Student: One leucine on a strand of this target offers its backbone to the binder for hydrogen bonding. What are the two proteins?

The target is a NusA N-terminal domain-containing protein from an Actinomycetota bacterium, possibly just one domain of it: MKLGSDIKQAIESLALDKGVDVDSMYEALVSAFRSAYMRIPGAAEEARVTLDPDSGEITVYAQELDVDGNVIKEWEPDISDSDLEE

The starting binder is a nanobody: QVQLQESGGGLVQAGDSLRLSCAASGRTRGIYLMGWFRQAPGKEREFVAGINAFIVRTHYADFVKGRFTISRDNVKNTVYLQMNSLKPEDTAVYYCAASTGPIGRLTEDDFDYWGQGTQVTVSS

Tutor: That leucine is the target's Leu51, and it pairs with the backbone of Phe54 and Val56 in the nanobody's CDR2 loop. Beside it, binder Ile55 and Arg57 meet a target helix carrying Asp23, Tyr26 and Glu27. Numbering runs sequentially along each chain, without an antibody scheme. All structures here are models, and every verdict on binding is computed from the modelled interface, not measured.

Student: What does Phe54Tyr/Arg57Val do in CDR2?

Tutor: It comes out behind in the prediction, with no reliable pose. Phe54 lies against target Val30, while Arg57 forms a salt bridge with target Asp23. Losing that charge pair could be costly, but the added hydroxyl may matter too.

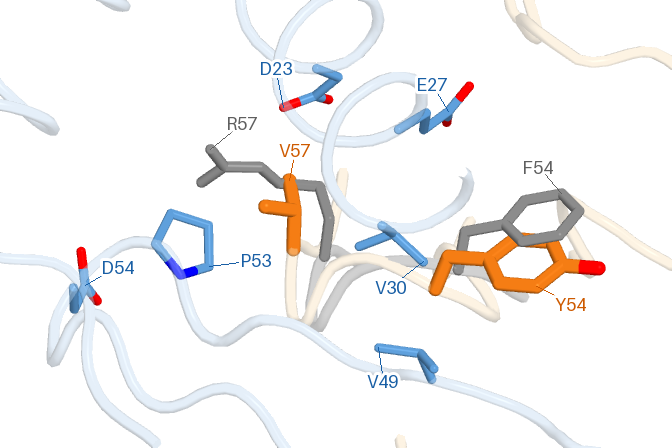
Phe54Tyr/Arg57Val near target Asp23, Glu27, Val30 and Pro53, with old side chains gray, new ones orange and target residues blue. These views use one predicted model apiece and draw its polar contacts as dashes; the text counts only contacts that most of the models share.

Student: And Val56Met, in the same loop?

Tutor: The calculation disfavors it. Val56 bonds to target Leu51 through its backbone and rests against Asp52. With the longer, more flexible methionine, the model finds no convincing placement, so the starting nanobody remains the working design.

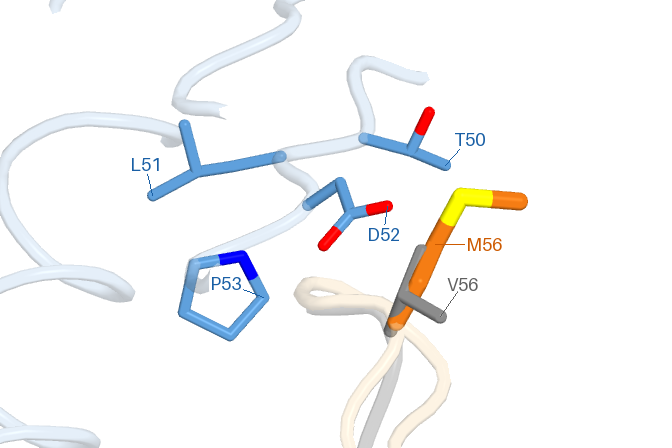
Val56Met beside target Thr50, Leu51, Asp52 and Pro53.

Student: What about Arg105Gly in CDR3?

Tutor: The prediction is essentially level. Neither residue keeps a contact with the target, which probably explains why removing a large charged side chain matters so little. Arg105 stays.

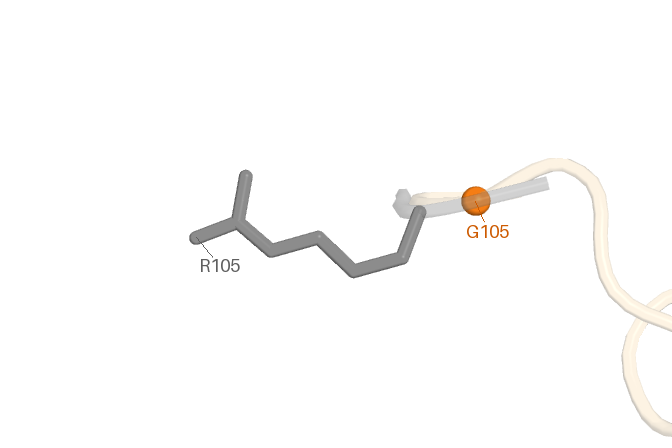
Arg105Gly, with no target residue close enough to draw.

Student: How does Asn52Gly fare in CDR2?

Tutor: The modelled interaction gets stronger, and Gly52 enters the working design. Asn52's hydrogen bond to target Glu27 disappears, but binder Val56 shifts from target Asp52 to Thr50, and framework Asn74 gains a hydrogen bond to target Tyr61. Glycine may let the loop settle differently, repaying the lost bond elsewhere.

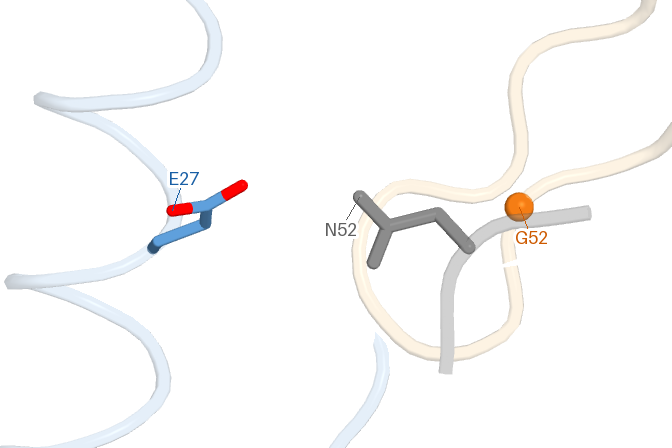
Asn52Gly near target Glu27.

Student: With that in place, what does Val56Pro do?

Tutor: It falls far behind in the prediction and yields no dependable pose. Val56 touches target Thr50 and shares a backbone hydrogen bond with Leu51. Proline has no amide hydrogen and restricts the backbone, so it plausibly disrupts that pairing.

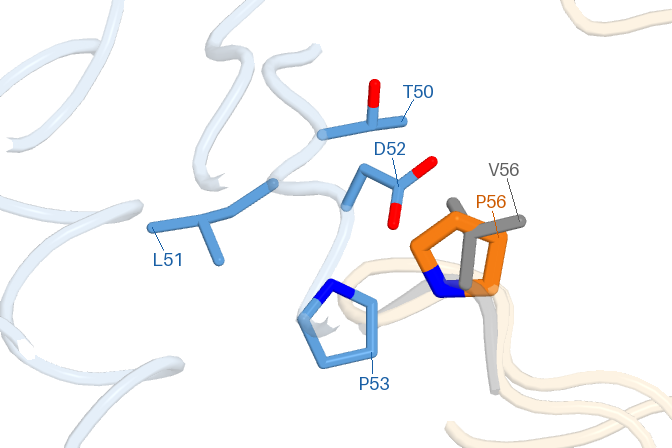
Val56Pro beside target Thr50, Leu51, Asp52 and Pro53.

Student: And Ala53Leu, also in CDR2?

Tutor: It is disfavored by the calculation. Alanine and leucine both only graze target Arg48 and Thr50, so the extra bulk adds no packing. The contacts don't explain the decline.

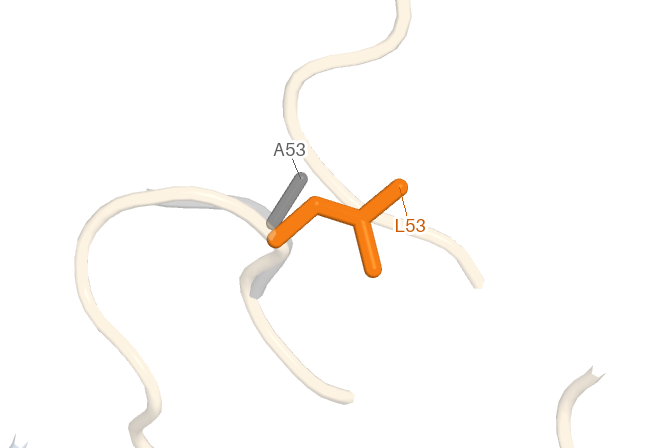
Ala53Leu, with no target residue near enough to show.

Student: What happens with Arg29Tyr/Arg57Leu, across CDR1 and CDR2?

Tutor: The modelled interaction gets much weaker, without a trustworthy pose. Arg29 lies against target Leu65 and Val71, and Arg57 pairs with Asp23 while touching Pro53. Leucine cannot make that salt bridge, a suspect shared with the first round, though again two substitutions arrive together.

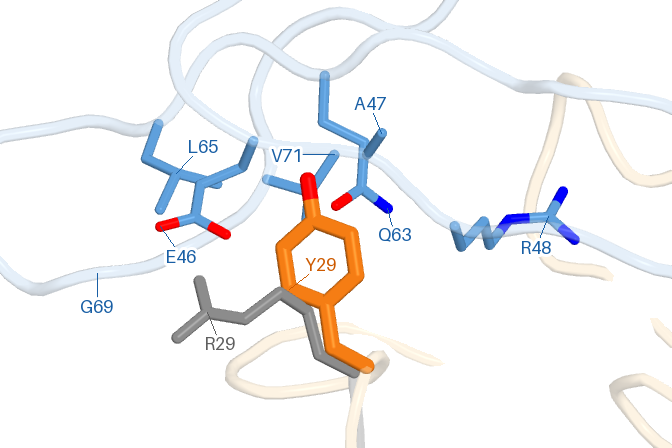
Arg29Tyr near target Gln63, Leu65 and Val71, with the variant laid onto the earlier design's pose.

Student: How about Arg29Asn/Val56Met?

Tutor: This pair comes out ahead in the prediction, and both are carried forward. Asn29 trades arginine's packing on target Leu65 and Val71 for a hydrogen bond to Gln63. Met56 keeps the Thr50 contact and the Leu51 backbone bond. Binder Gly26 also gains a backbone bond with target Val71, and Arg57 adds packing on Asp23. Methionine alone was disfavored earlier, so its effect may depend on Gly52 or Asn29, or the asparagine may be carrying it.

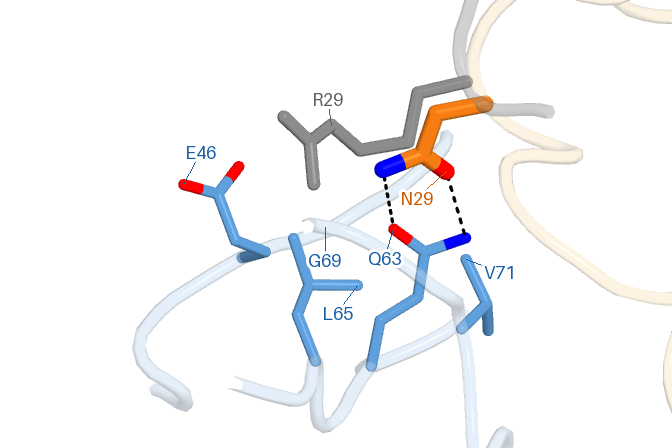
Arg29Asn near target Glu46, Gln63, Leu65 and Val71.

Student: What does Gly30Ser do in CDR1?

Tutor: The calculation favors it, so Ser30 joins the working design. Neither residue has a lasting target contact. Serine might steady the loop, but the contacts offer no explanation.

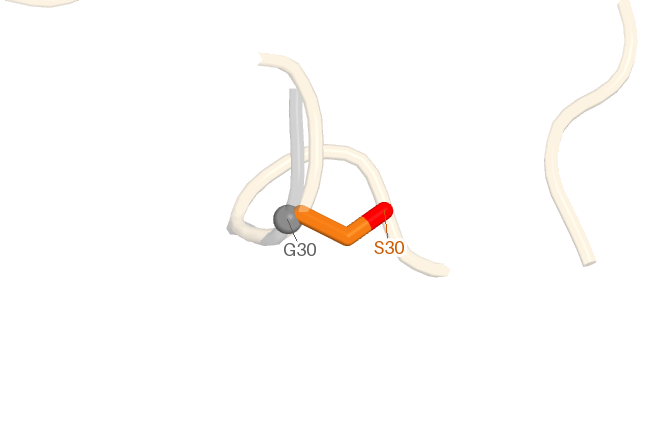
Gly30Ser, with no target residue within drawing range.

Student: And Gly26Ser/Phe54Ile, one in CDR1 and one in CDR2?

Tutor: They are heavily disfavored by the calculation, and no reliable pose emerges. Both positions make backbone bonds with the target, Gly26 to Val71 and Phe54 to Leu51, and the phenyl ring now rests on Arg48. A side chain at 26 or a branched one at 54 could disturb these pairings, and this round cannot separate them.

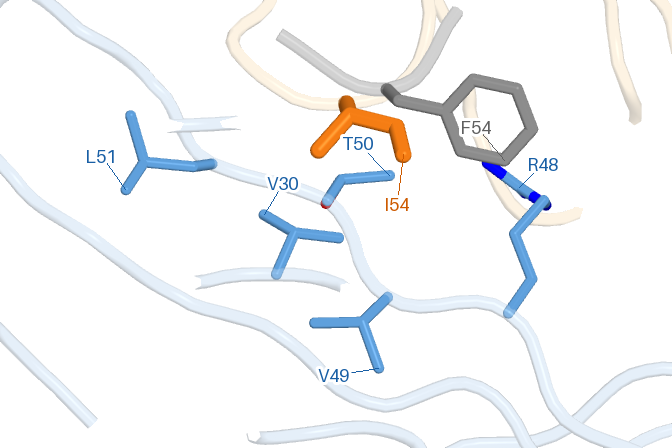
Phe54Ile near target Val30, Arg48 and Leu51, with the variant laid onto the earlier design's pose.

Student: What about Ile55Trp in CDR2?

Tutor: In the prediction it comes out far behind, lacking a credible placement. Ile55 nestles among target Asp23, Tyr26, Glu27, Leu51 and Pro53. That spot suits a compact hydrophobic side chain, and tryptophan is probably too large.

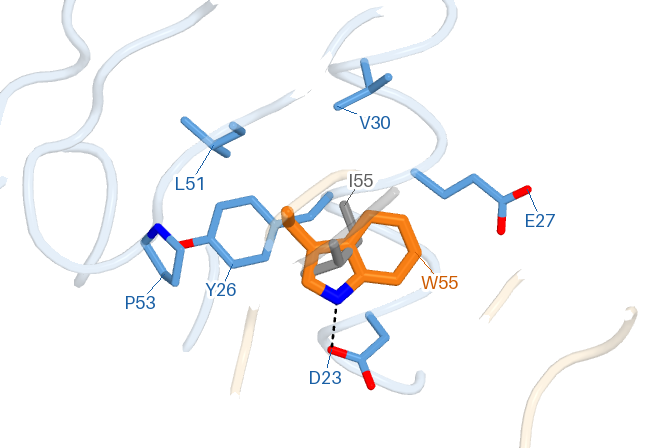
Ile55Trp among target Asp23, Tyr26, Glu27, Leu51 and Pro53.

Student: How does Gly26Ile/Asn29His fare in CDR1?

Tutor: The modelled interaction weakens sharply. Ile26 touches target Val71 but lacks glycine's backbone bond to it, while His29 loses the bond to Gln63 and finds no steady partner. A hydrophobic contact apparently cannot replace the two hydrogen bonds.

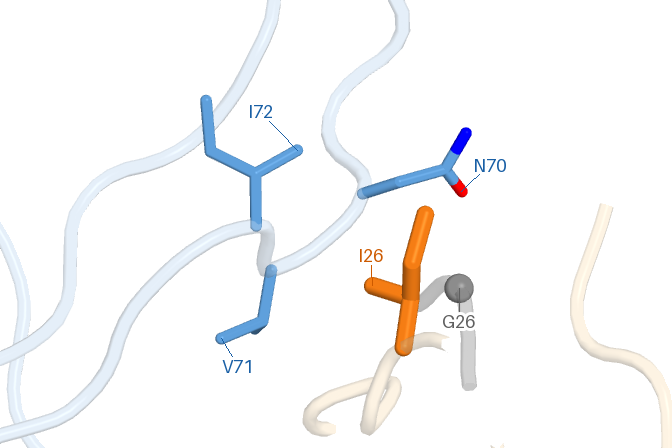
Gly26Ile near target Asn70, Val71 and Ile72, with the old binder laid onto the new pose.

Student: And Asn29Ile/Tyr32Phe, in that same loop?

Tutor: The calculation strongly disfavors them and gives no dependable pose. Asn29 hydrogen bonds to target Gln63, and Tyr32 to Glu27. Both replacements lack the polar groups for those bonds, though how much each costs is unresolved.

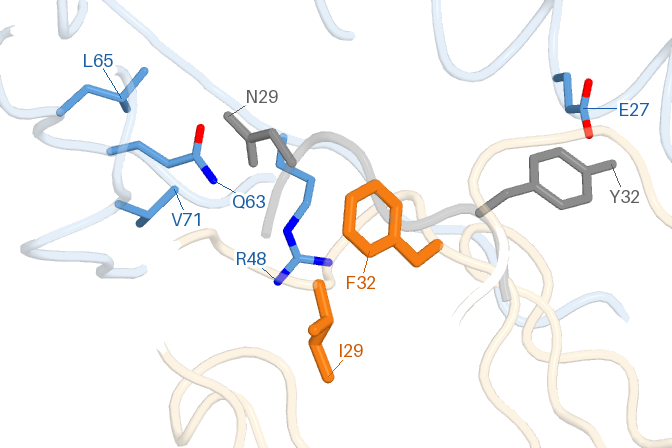
Asn29Ile/Tyr32Phe near target Glu27 and Gln63, with the variant laid onto the earlier design's pose.

Student: What does Gly104Ser do in CDR3?

Tutor: The predicted interaction hardly changes. Neither glycine nor serine holds a target contact here, and the working design keeps Gly104.

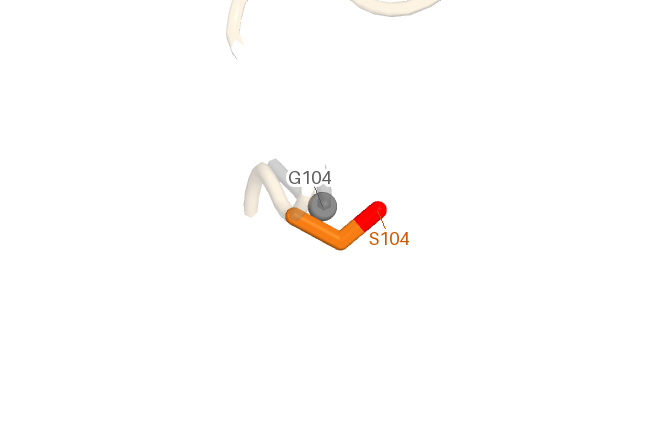
Gly104Ser, with no target residue close enough to appear.

Student: What about Asn29Arg, restoring the original residue?

Tutor: It comes out behind in the prediction. Arginine still bonds to target Gln63, adds a salt bridge with Glu46 and lies against Leu65 and Val71. However, it approaches the like charge of target Arg34, and binder Gly26 loses its backbone bond to Val71. Those costs seem to outweigh the extra contacts. As a lone substitution, this supports Asn29 in the working design.

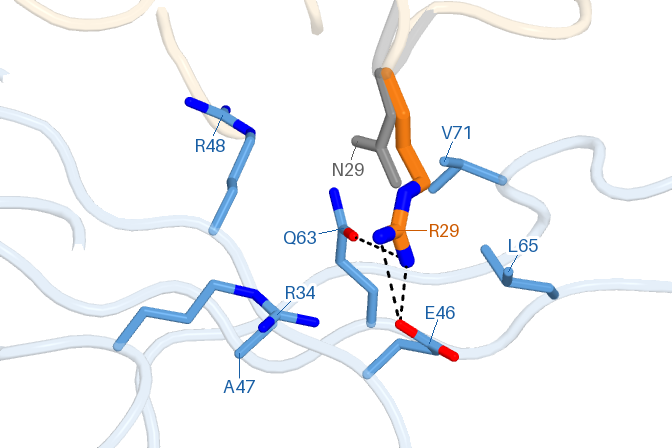
Asn29Arg near target Arg34, Glu46, Gln63, Leu65 and Val71.

Student: How does Phe54Glu fare in CDR2?

Tutor: The modelled interaction gets stronger, and Glu54 is kept. It preserves the backbone bond to target Leu51 and packs on Val30 instead of Arg48. Binder Arg27 gains contact with target Asn70, while Tyr32 loses its packing on Glu27 and Ile55 its packing on Leu51. Glu54 also sits near the like charge of target Glu27, so the contacts don't readily explain the gain, but an aromatic ring appears unnecessary here.

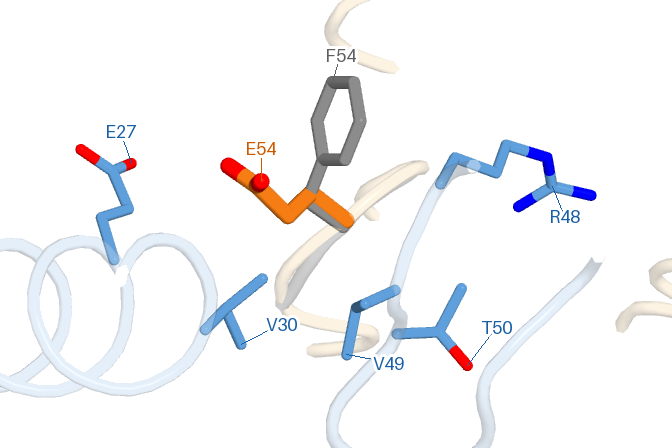
Phe54Glu near target Glu27, Val30, Arg48 and Thr50.

Student: And Tyr32Trp in CDR1?

Tutor: The calculation puts it about even, so Tyr32 stays. Tryptophan only brushes target Glu27, where tyrosine makes a hydrogen bond, and binder Arg27 loses its packing on target Gly69 and Asn70. The tyrosine's bond therefore seems dispensable in this setting.

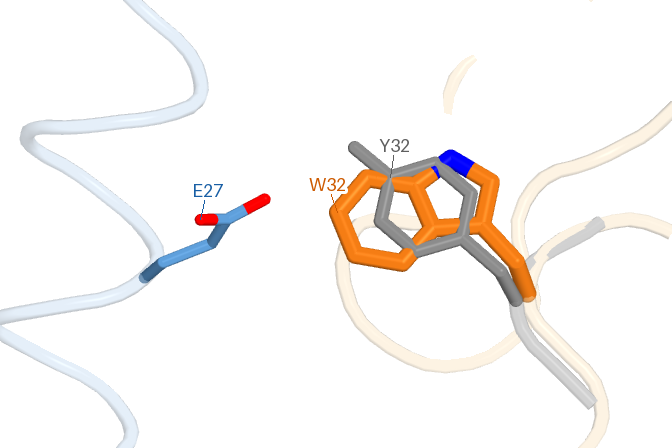
Tyr32Trp beside target Glu27.

Student: What happens with Gly26Val/Arg27Met in CDR1?

Tutor: The pair is disfavored by the calculation. Val26 touches target Asn70, and the backbone bond to Val71 passes from position 26 to Met27, which also packs on Val71 and Glu74. Arg27's hydrogen bond to the backbone of target Asp68 disappears, along with its packing on Gly69 and Asn70. The loop seems to slip into a less favorable alignment, though either substitution could be responsible.

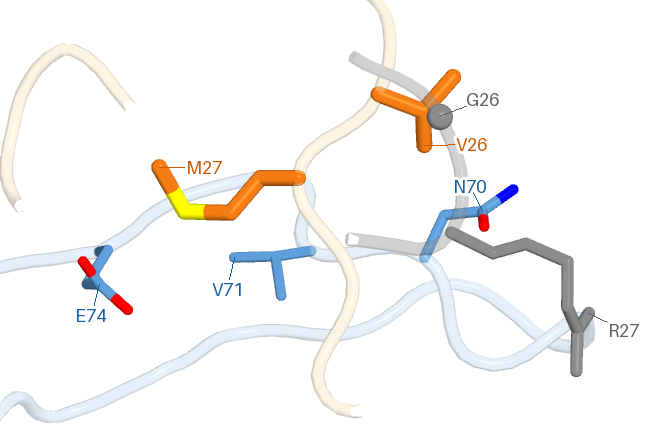
Gly26Val/Arg27Met near target Asn70, Val71 and Glu74, with the old binder laid onto the new pose.

Student: Which design is best overall?

Tutor: The one carrying Arg29Asn/Gly30Ser/Asn52Gly/Phe54Glu/Val56Met, which comes out far ahead of the start in the prediction, with a confidently modelled interface.

Its sequence is: QVQLQESGGGLVQAGDSLRLSCAASGRTNSIYLMGWFRQAPGKEREFVAGIGAEIMRTHYADFVKGRFTISRDNVKNTVYLQMNSLKPEDTAVYYCAASTGPIGRLTEDDFDYWGQGTQVTVSS

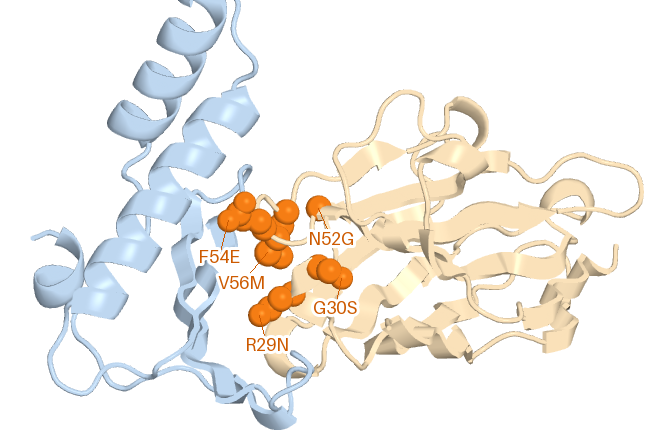
The final complex, with the target pale blue, the binder pale orange and side chains that differ from the start as orange spheres.

Student: So what does this target want from a binder?

Tutor: The predictions favor backbone pairing at two places: binder positions 54 and 56 with target Leu51, and position 26 with Val71. In CDR2 they favor a flexible glycine at 52, a small residue at 53, glutamate over phenylalanine at 54 and compact, hydrophobic Ile55 against the helix. Methionine is accommodated at 56 in the final context, and Arg57 supplies a positive charge for target Asp23.

In CDR1 they favor Gly26, Arg27 reaching the target's Asp68 loop, short polar Asn29 for Gln63 and serine at 30, while tyrosine or tryptophan serves at 32. The case for Gly26, Arg27 and Arg57 rests on their contacts and on paired substitutions, so it is less certain. Framework Asn74 and Val75 add contact with target Tyr61, whereas the CDR3 positions tried make little difference.

The calculations argue against proline at 56, extra bulk at 53 or 55, arginine at 29, and giving up the CDR1 hydrogen bonds for hydrophobic contacts.